Substitutions in an antibody Fv directed at barrier-to-autointegration factor-like protein

The target was barrier-to-autointegration factor-like protein from Cololabis saira: MADDTKKHRAFVAELMWSKPVTALPGIGEKKLGKNLRTQGFTRASAVLGHFVQMGRDPEKFKKWLKDDIRAKIHQADLCTRALVEWCDAFL

The starting Fv, with its heavy chain (HC) and light chain (LC) each numbered sequentially, was: VH: EVKLVESGGGLVQPGGSLKLSCATSGFTFSETDLYWVRQNSEKRLEWVAFILREGNLKFYADIVKGRFTISRDNAKNTLYLQMSRLKSEDTAMYYCTRSSEESTERKENVQFMADWGQGTLVTVSA VL: DIQMTQTTSSLSASLGDRVTISCRASQDISDNLNWYQQKPDGTVKLLIFYADNLHSGVPSRFSGSGSGTDYSLTISNLEQEDIATYFCQQHGYIPLTFGGGTKLEIL

Predicted structure:
Amino acid sequence: MADDTKKHRAFVAELMWSKPVTALPGIGEKKLGKNLRTQGFTRASAVLGHFVQMGRDPEKFKKWLKDDIRAKIHQADLCTRALVEWCDAFL
Amino acid sequence: EVKLVESGGGLVQPGGSLKLSCATSGFTFSETDLYWVRQNSEKRLEWVAFILREGNLKFYADIVKGRFTISRDNAKNTLYLQMSRLKSEDTAMYYCTRSSEESTERKENVQFMADWGQGTLVTVSA
Amino acid sequence: DIQMTQTTSSLSASLGDRVTISCRASQDISDNLNWYQQKPDGTVKLLIFYADNLHSGVPSRFSGSGSGTDYSLTISNLEQEDIATYFCQQHGYIPLTFGGGTKLEIL
Repeated sequence: MADDTKKHRAFVAELMWSKPVTALPGIGEKKLGKNLRTQGFTRASAVLGHFVQMGRDPEKFKKWLKDDIRAKIHQADLCTRALVEWCDAFL
Repeated sequence: EVKLVESGGGLVQPGGSLKLSCATSGFTFSETDLYWVRQNSEKRLEWVAFILREGNLKFYADIVKGRFTISRDNAKNTLYLQMSRLKSEDTAMYYCTRSSEESTERKENVQFMADWGQGTLVTVSA
Repeated sequence: DIQMTQTTSSLSASLGDRVTISCRASQDISDNLNWYQQKPDGTVKLLIFYADNLHSGVPSRFSGSGSGTDYSLTISNLEQEDIATYFCQQHGYIPLTFGGGTKLEIL
């Protein structure tokens, strides 16, 4: 299992196309990955789409992760930072 | 057999609008990401737009942003391109393509434009 | 944006020849390079994906090579059906971009 820094670098280094939600920093298989899939998010790009629909607003997205996906504060921060950096690099 | 069939092209004046359709069969449309690609009279290929299978994430080439809208109807297995405020430089053959992905020994989930339609011609002329 | 350059816009060769078509990216694309064939009737097919992987159903006389910014498509033992225009395309960055194409004619 990659640590947080390695997972972050791998995620932001390239387009995410078909990567699973568990490629997102802060998102593991057992809890958050399962919760995301239950809500209909199976691919990392679907989560990115949700972030973009929220206006790329980090605070709205972190709140959604915490409230709806049940992420802890640190997990929500890791995921949100990765999406912000990814969007800055590729959008 | 995978089929993608574009339609809706035609002659239109600058400033006009057209809606292109891409009817598909032979694959699971709802599980497939889709592209529009165009080819101008000088035979240069240009990516126009991309829509994910979820339908909530859309990417556009800068030259068409704000003028073109990609959309999909999973119930009808059909991809669309709504074009507005058309310009002469939008004159091209418009292709619908579907994404496929494969993993290799070196890289997981590599994507490419696996199948292309025959195209529909859009001509923007005064 | 990443510019894809195919410096040879057309070339002629004989049946049975071996030809190499070059493609250069304006920056490192990490092997995210595909090759497409467009027949004279406009039909487009994928040949090679991820620099050197042969797509299913494509004859083994086609091969891809290269890395970083420099990539090549090699066609061995040319056949009449290989009359086409060949395009490289990078799939690592948005916007997705294509080379200008190399038209192959067989004498």

All structures and outcomes here came from computational prediction, and none was measured in a laboratory.

Predicted binding after HC R53M + N109A was far worse than that of the starting design, the initial reference. HC R53, in CDR-H2, had packed against target R43 despite their like charges, while HC N109, in CDR-H3, had only grazed target S18. The mutant had no reliable pose, so relieving the apparent repulsion was not enough to improve this pair.

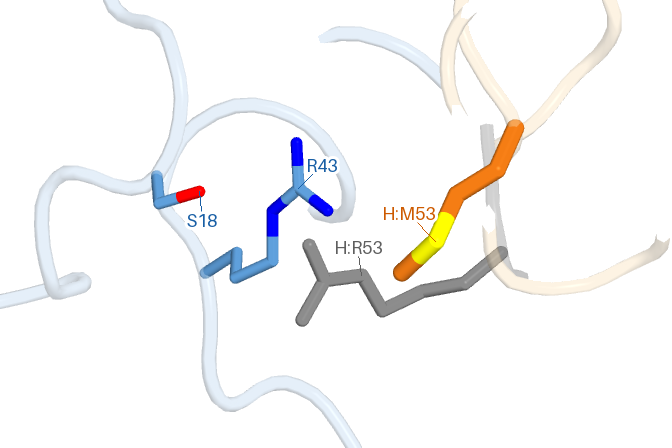
HC R53M with target S18 and R43, the old side chain in gray, the new one in orange and target residues in blue. Only one of the repeated predictions is pictured each time, with dashes for its possible hydrogen bonds; the description keeps to bonds found in a majority of the models.

Computationally, the binder carrying HC G55Y + N109G bound much more favorably than the reference. HC G55 had made no lasting contact, whereas the tyrosine lay against G49, H50 and Q53 on a target helix. HC G109 formed a backbone-to-backbone hydrogen bond with target S18, perhaps because glycine let the loop approach more closely. HC Y35 also gained packing on target W17, and HC E54 added packing on target R43 and a hydrogen bond to S45. Either substitution could have driven the gain, and both entered the new reference.

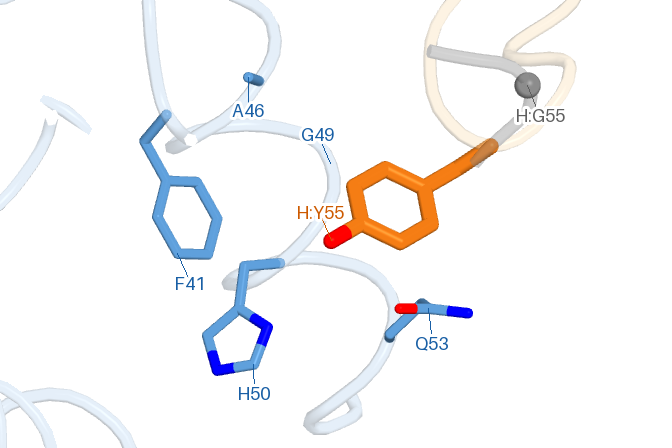
HC G55Y with target F41, A46, G49, H50 and Q53.

HC Y35F + L57Y was predicted to render the binder far less potent than the reference. HC Y35, in CDR-H1, had rested on target W17, and HC L57 on target L48 and V52. No dependable pose remained. The larger tyrosine may have crowded the helix, although loss of the HC Y35 hydroxyl could also have been responsible.

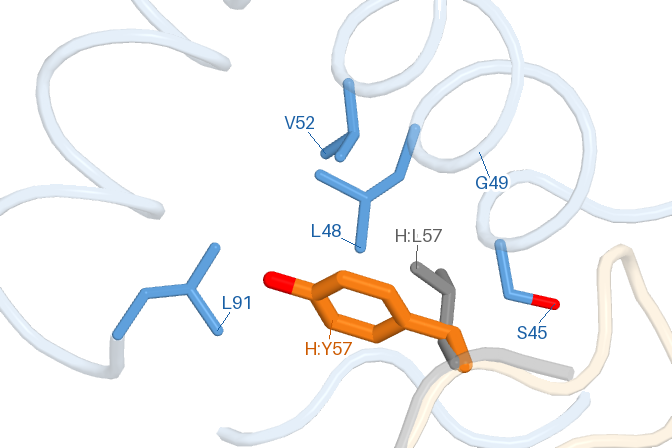
HC L57Y with target S45, L48, G49, V52 and L91.

The computed effect of HC L52M + LC G92S on binding was unfavorable. Methionine packed on target S45, which leucine had only brushed. In CDR-L3, however, the backbone hydrogen bond from LC G92 to target L15 gave way to glancing contacts with E14 and W17. Hydrogen bonds from LC N32 to target E14 and LC H91 to target W17 also disappeared, suggesting that the added packing could not offset a disturbed light-chain contact.

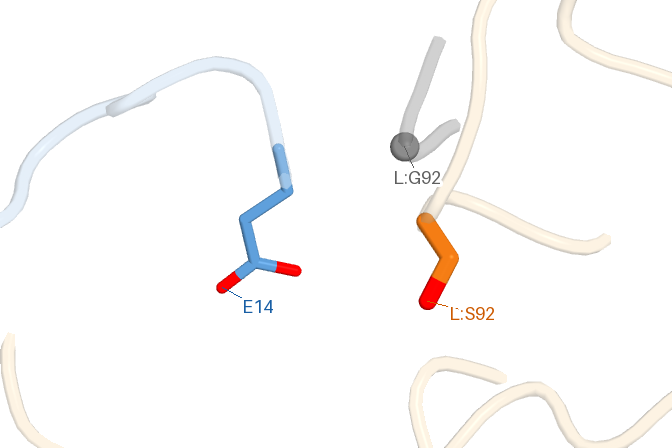
LC G92S with target E14.

The HC L52G + G109S mutant was predicted to bind far worse than the reference and could not be placed reliably. HC L52 had made only marginal contact with target R43 and S45, but may have supported its own loop. Serine at HC 109, like alanine earlier, may have hindered the backbone approach to target S18.

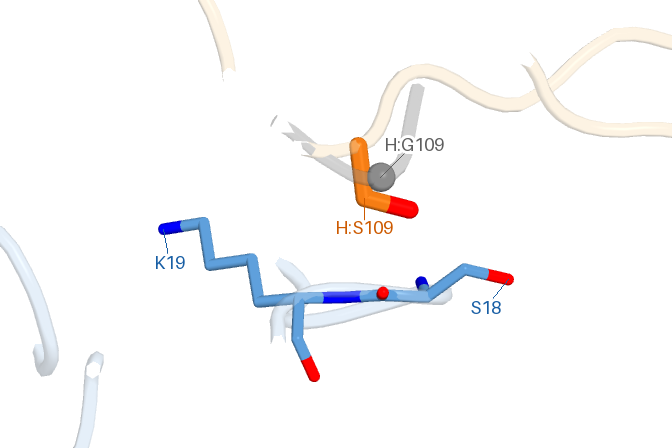
HC G109S with target S18 and K19, the mutant superimposed on the earlier design's pose.

The binder bearing HC F59L + LC L96F was expected to adhere much more weakly than the reference. HC F59 had packed on target W86 and L91; leucine kept L91 but exchanged W86 for W17. At LC 96, phenylalanine met target L15 instead of W17. CDR-H3 also lost its backbone bond to target S18 and its packing on P20, so these hydrophobic exchanges seemed to have shifted the wider interface.

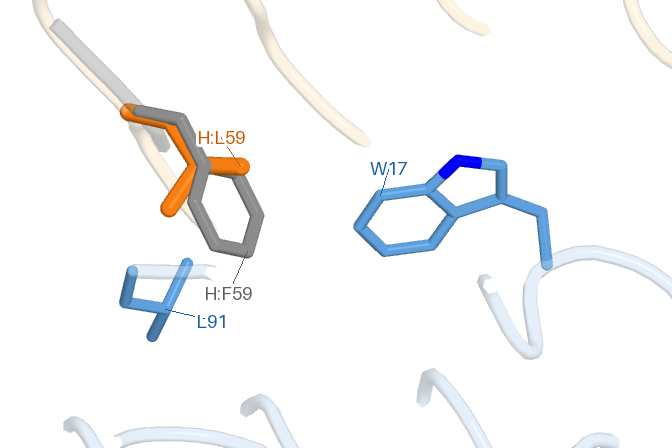
HC F59L with target W17 and L91, the earlier binder superimposed on the new pose.

Modelled binding after HC R53G + LC S30N was far poorer than that of the reference, with no trustworthy pose. LC S30, in CDR-L1, had scarcely reached target E14, whereas HC R53 had packed on target R43. This second replacement of the arginine suggested that its packing or loop support outweighed its charge.

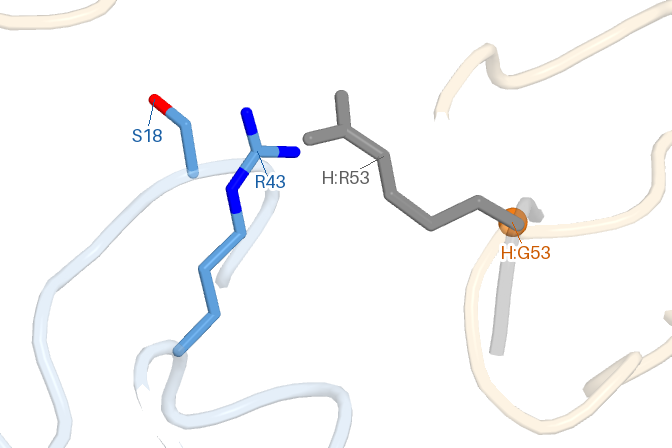
HC R53G with target S18 and R43.

In the computation, HC F59A + LC L96I compared very unfavorably with the reference. Alanine lost the contacts with target W86 and L91, and isoleucine left target W17 and only skimmed L15. New packing of HC L52 on target W17 and LC I94 on target F90 apparently did not compensate.

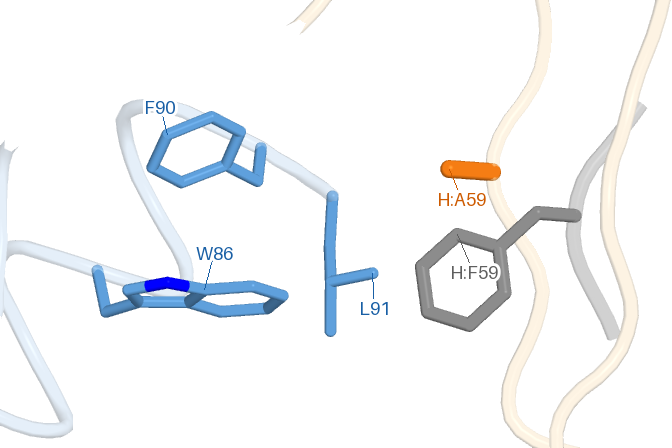
HC F59A with target W86, F90 and L91.

HC R53Y + LC N32Y was expected to make the binder less potent than the reference. HC Y53 preserved packing on target R43, possibly explaining a smaller decline than with methionine or glycine. LC Y32 kept the hydrogen bond to target E14 and added packing there. However, HC K107 lost its salt bridge to that glutamate and HC E54 its packing on target R43, which may have outweighed the gains.

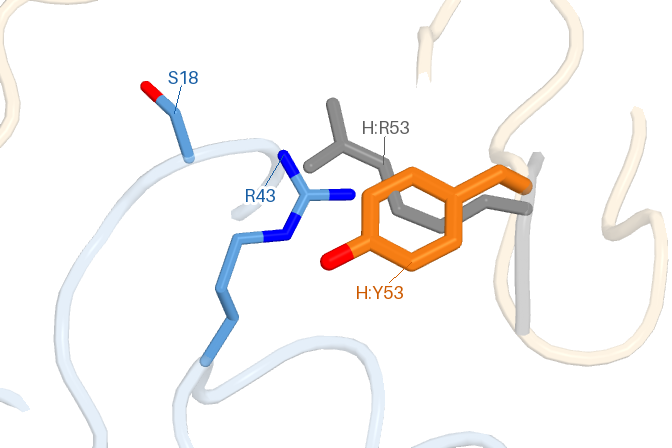
HC R53Y with target S18 and R43.

The predicted effect of HC E54L + LC L96I was strongly unfavorable, and the pose became uncertain. HC E54 had formed a salt bridge with target R43 and a hydrogen bond with S45, neither of which a leucine side chain can supply. LC L96I, also present in an earlier poor mutant, may have added to the damage at target W17.

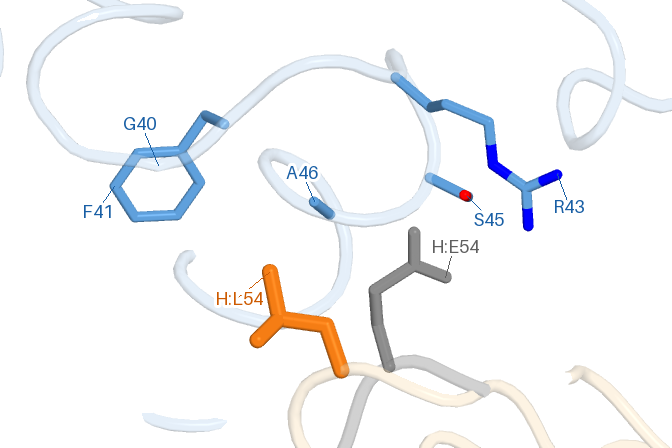
HC E54L with target G40, F41, R43, S45 and A46.

The HC E54D + S103D mutant was predicted to bind better and became the reference. Aspartate retained the bonds to target R43 and S45 while packing on S45 and A46 instead of R43 and A46, so the shorter acid may have fitted more snugly. HC L52 gained packing on target W17, while LC H91 lost a hydrogen bond to it. HC 103 had no steady contact before or after, leaving its contribution unexplained.

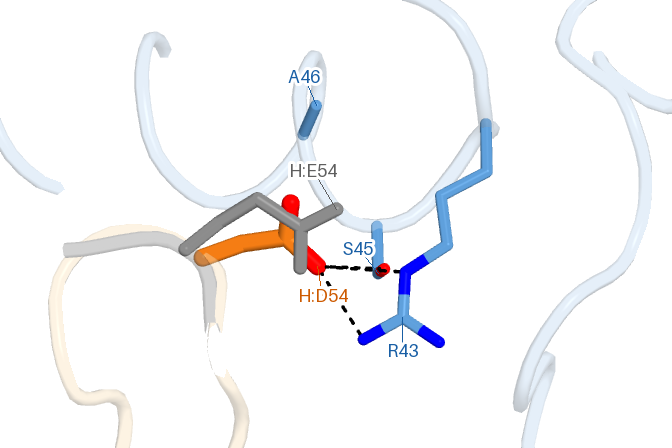
HC E54D with target R43, S45 and A46.

The binder bearing HC D33Q + D54R was computed to hold the target far less well than the reference, and no convincing pose emerged. Both aspartates had formed salt bridges with target R43. Neutralizing one and reversing the other probably turned an attractive site into a repulsive one.

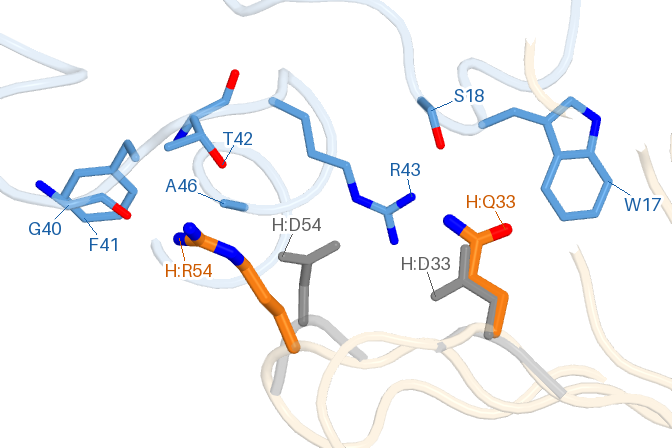
HC D33Q + D54R with target W17, S18, G40, F41, T42, R43 and A46, the mutant superimposed on the earlier design's pose.

Predicted binding after HC F50W + F59W was much worse than that of the reference. HC F50 had packed on target L15 and W17, and HC F59 on target W86 and L91. The mutant lacked a reliable pose, suggesting that at least one site could not accommodate the larger ring.

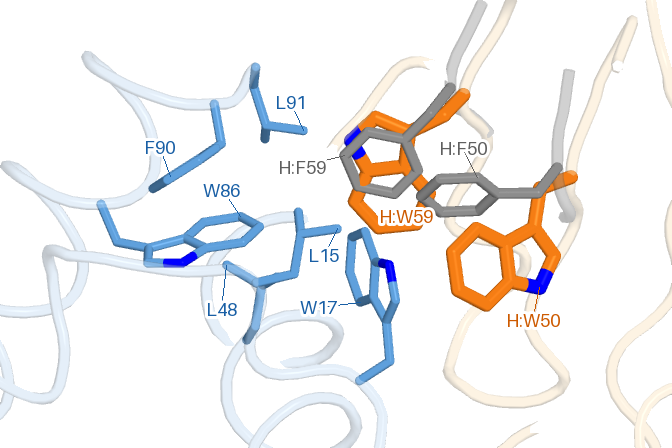
HC F50W + F59W with target L15, W17, L48, W86, F90 and L91.

Computationally, the binder carrying HC Q111N + LC H91N bound more favorably than the reference, and replaced it. HC N111 kept the packing on target W17 and the hydrogen bond to S18, and added a bond to the S18 backbone, perhaps through better geometry of the shorter amide. LC N91 preserved the histidine's packing and backbone hydrogen bond with target W17. Elsewhere, HC Y55 gained a hydrogen bond to target H50, while HC L52 lost its packing on W17.

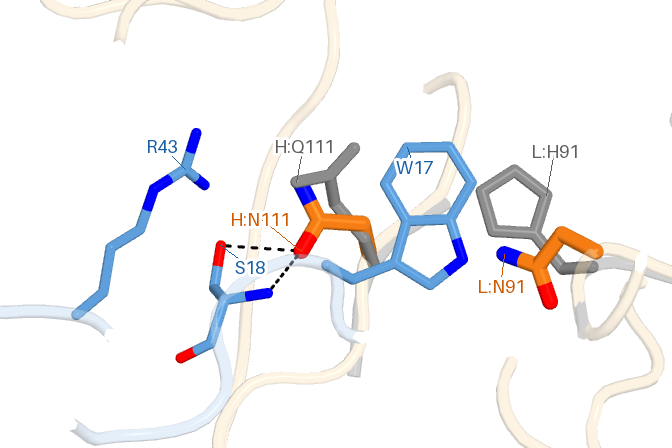
HC Q111N + LC H91N with target W17, S18 and R43.

HC Y55G + LC G92K was predicted to leave the binder far less potent than the reference, without a credible pose. The reversion removed the ring lying on target G49, H50 and Q53. Lysine at LC 92 may also have disrupted the backbone bond to target L15, as was seen in the serine mutant.

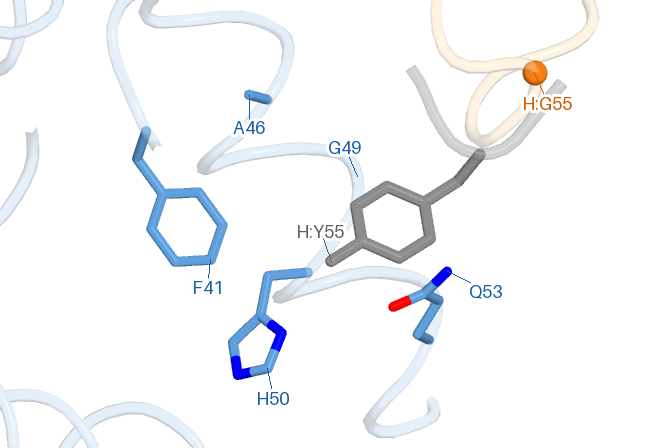
HC Y55G with target F41, A46, G49, H50 and Q53.

The best design carried HC E54D + G55Y + S103D + N109G + Q111N and LC H91N. It had a confidently modelled interface and was predicted to bind far better than the starting Fv.

Its sequence was: VH: EVKLVESGGGLVQPGGSLKLSCATSGFTFSETDLYWVRQNSEKRLEWVAFILRDYNLKFYADIVKGRFTISRDNAKNTLYLQMSRLKSEDTAMYYCTRSSEEDTERKEGVNFMADWGQGTLVTVSA VL: DIQMTQTTSSLSASLGDRVTISCRASQDISDNLNWYQQKPDGTVKLLIFYADNLHSGVPSRFSGSGSGTDYSLTISNLEQEDIATYFCQQNGYIPLTFGGGTKLEIL

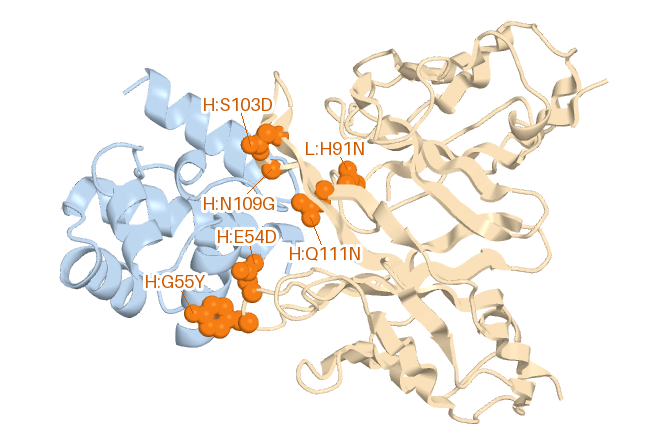
The final complex, with the target in pale blue, the binder in pale orange and side chains differing from the start as orange spheres.

Since every mutant paired two substitutions, preferences at single positions remained inferences. The predictions favored acids at HC 33 and 54 facing target R43, with aspartate at 54 and arginine retained at HC 53. They favored tyrosine at HC 55 and leucine at HC 57 along the target helix from L48 to Q53, and phenylalanine at HC 59 against target W86 and L91. Target W17 was best surrounded by HC Y35, HC F50 and LC L96, together with asparagines at HC 111 and LC 91. Glycines at HC 109 and LC 92 suited backbone bonding to target S18 and L15, while HC K107 and LC N32 engaged target E14. The predictions disfavored removing the acids near target R43, adding side chains at those two glycines, and resizing or reshaping the hydrophobic residues already packed against the target.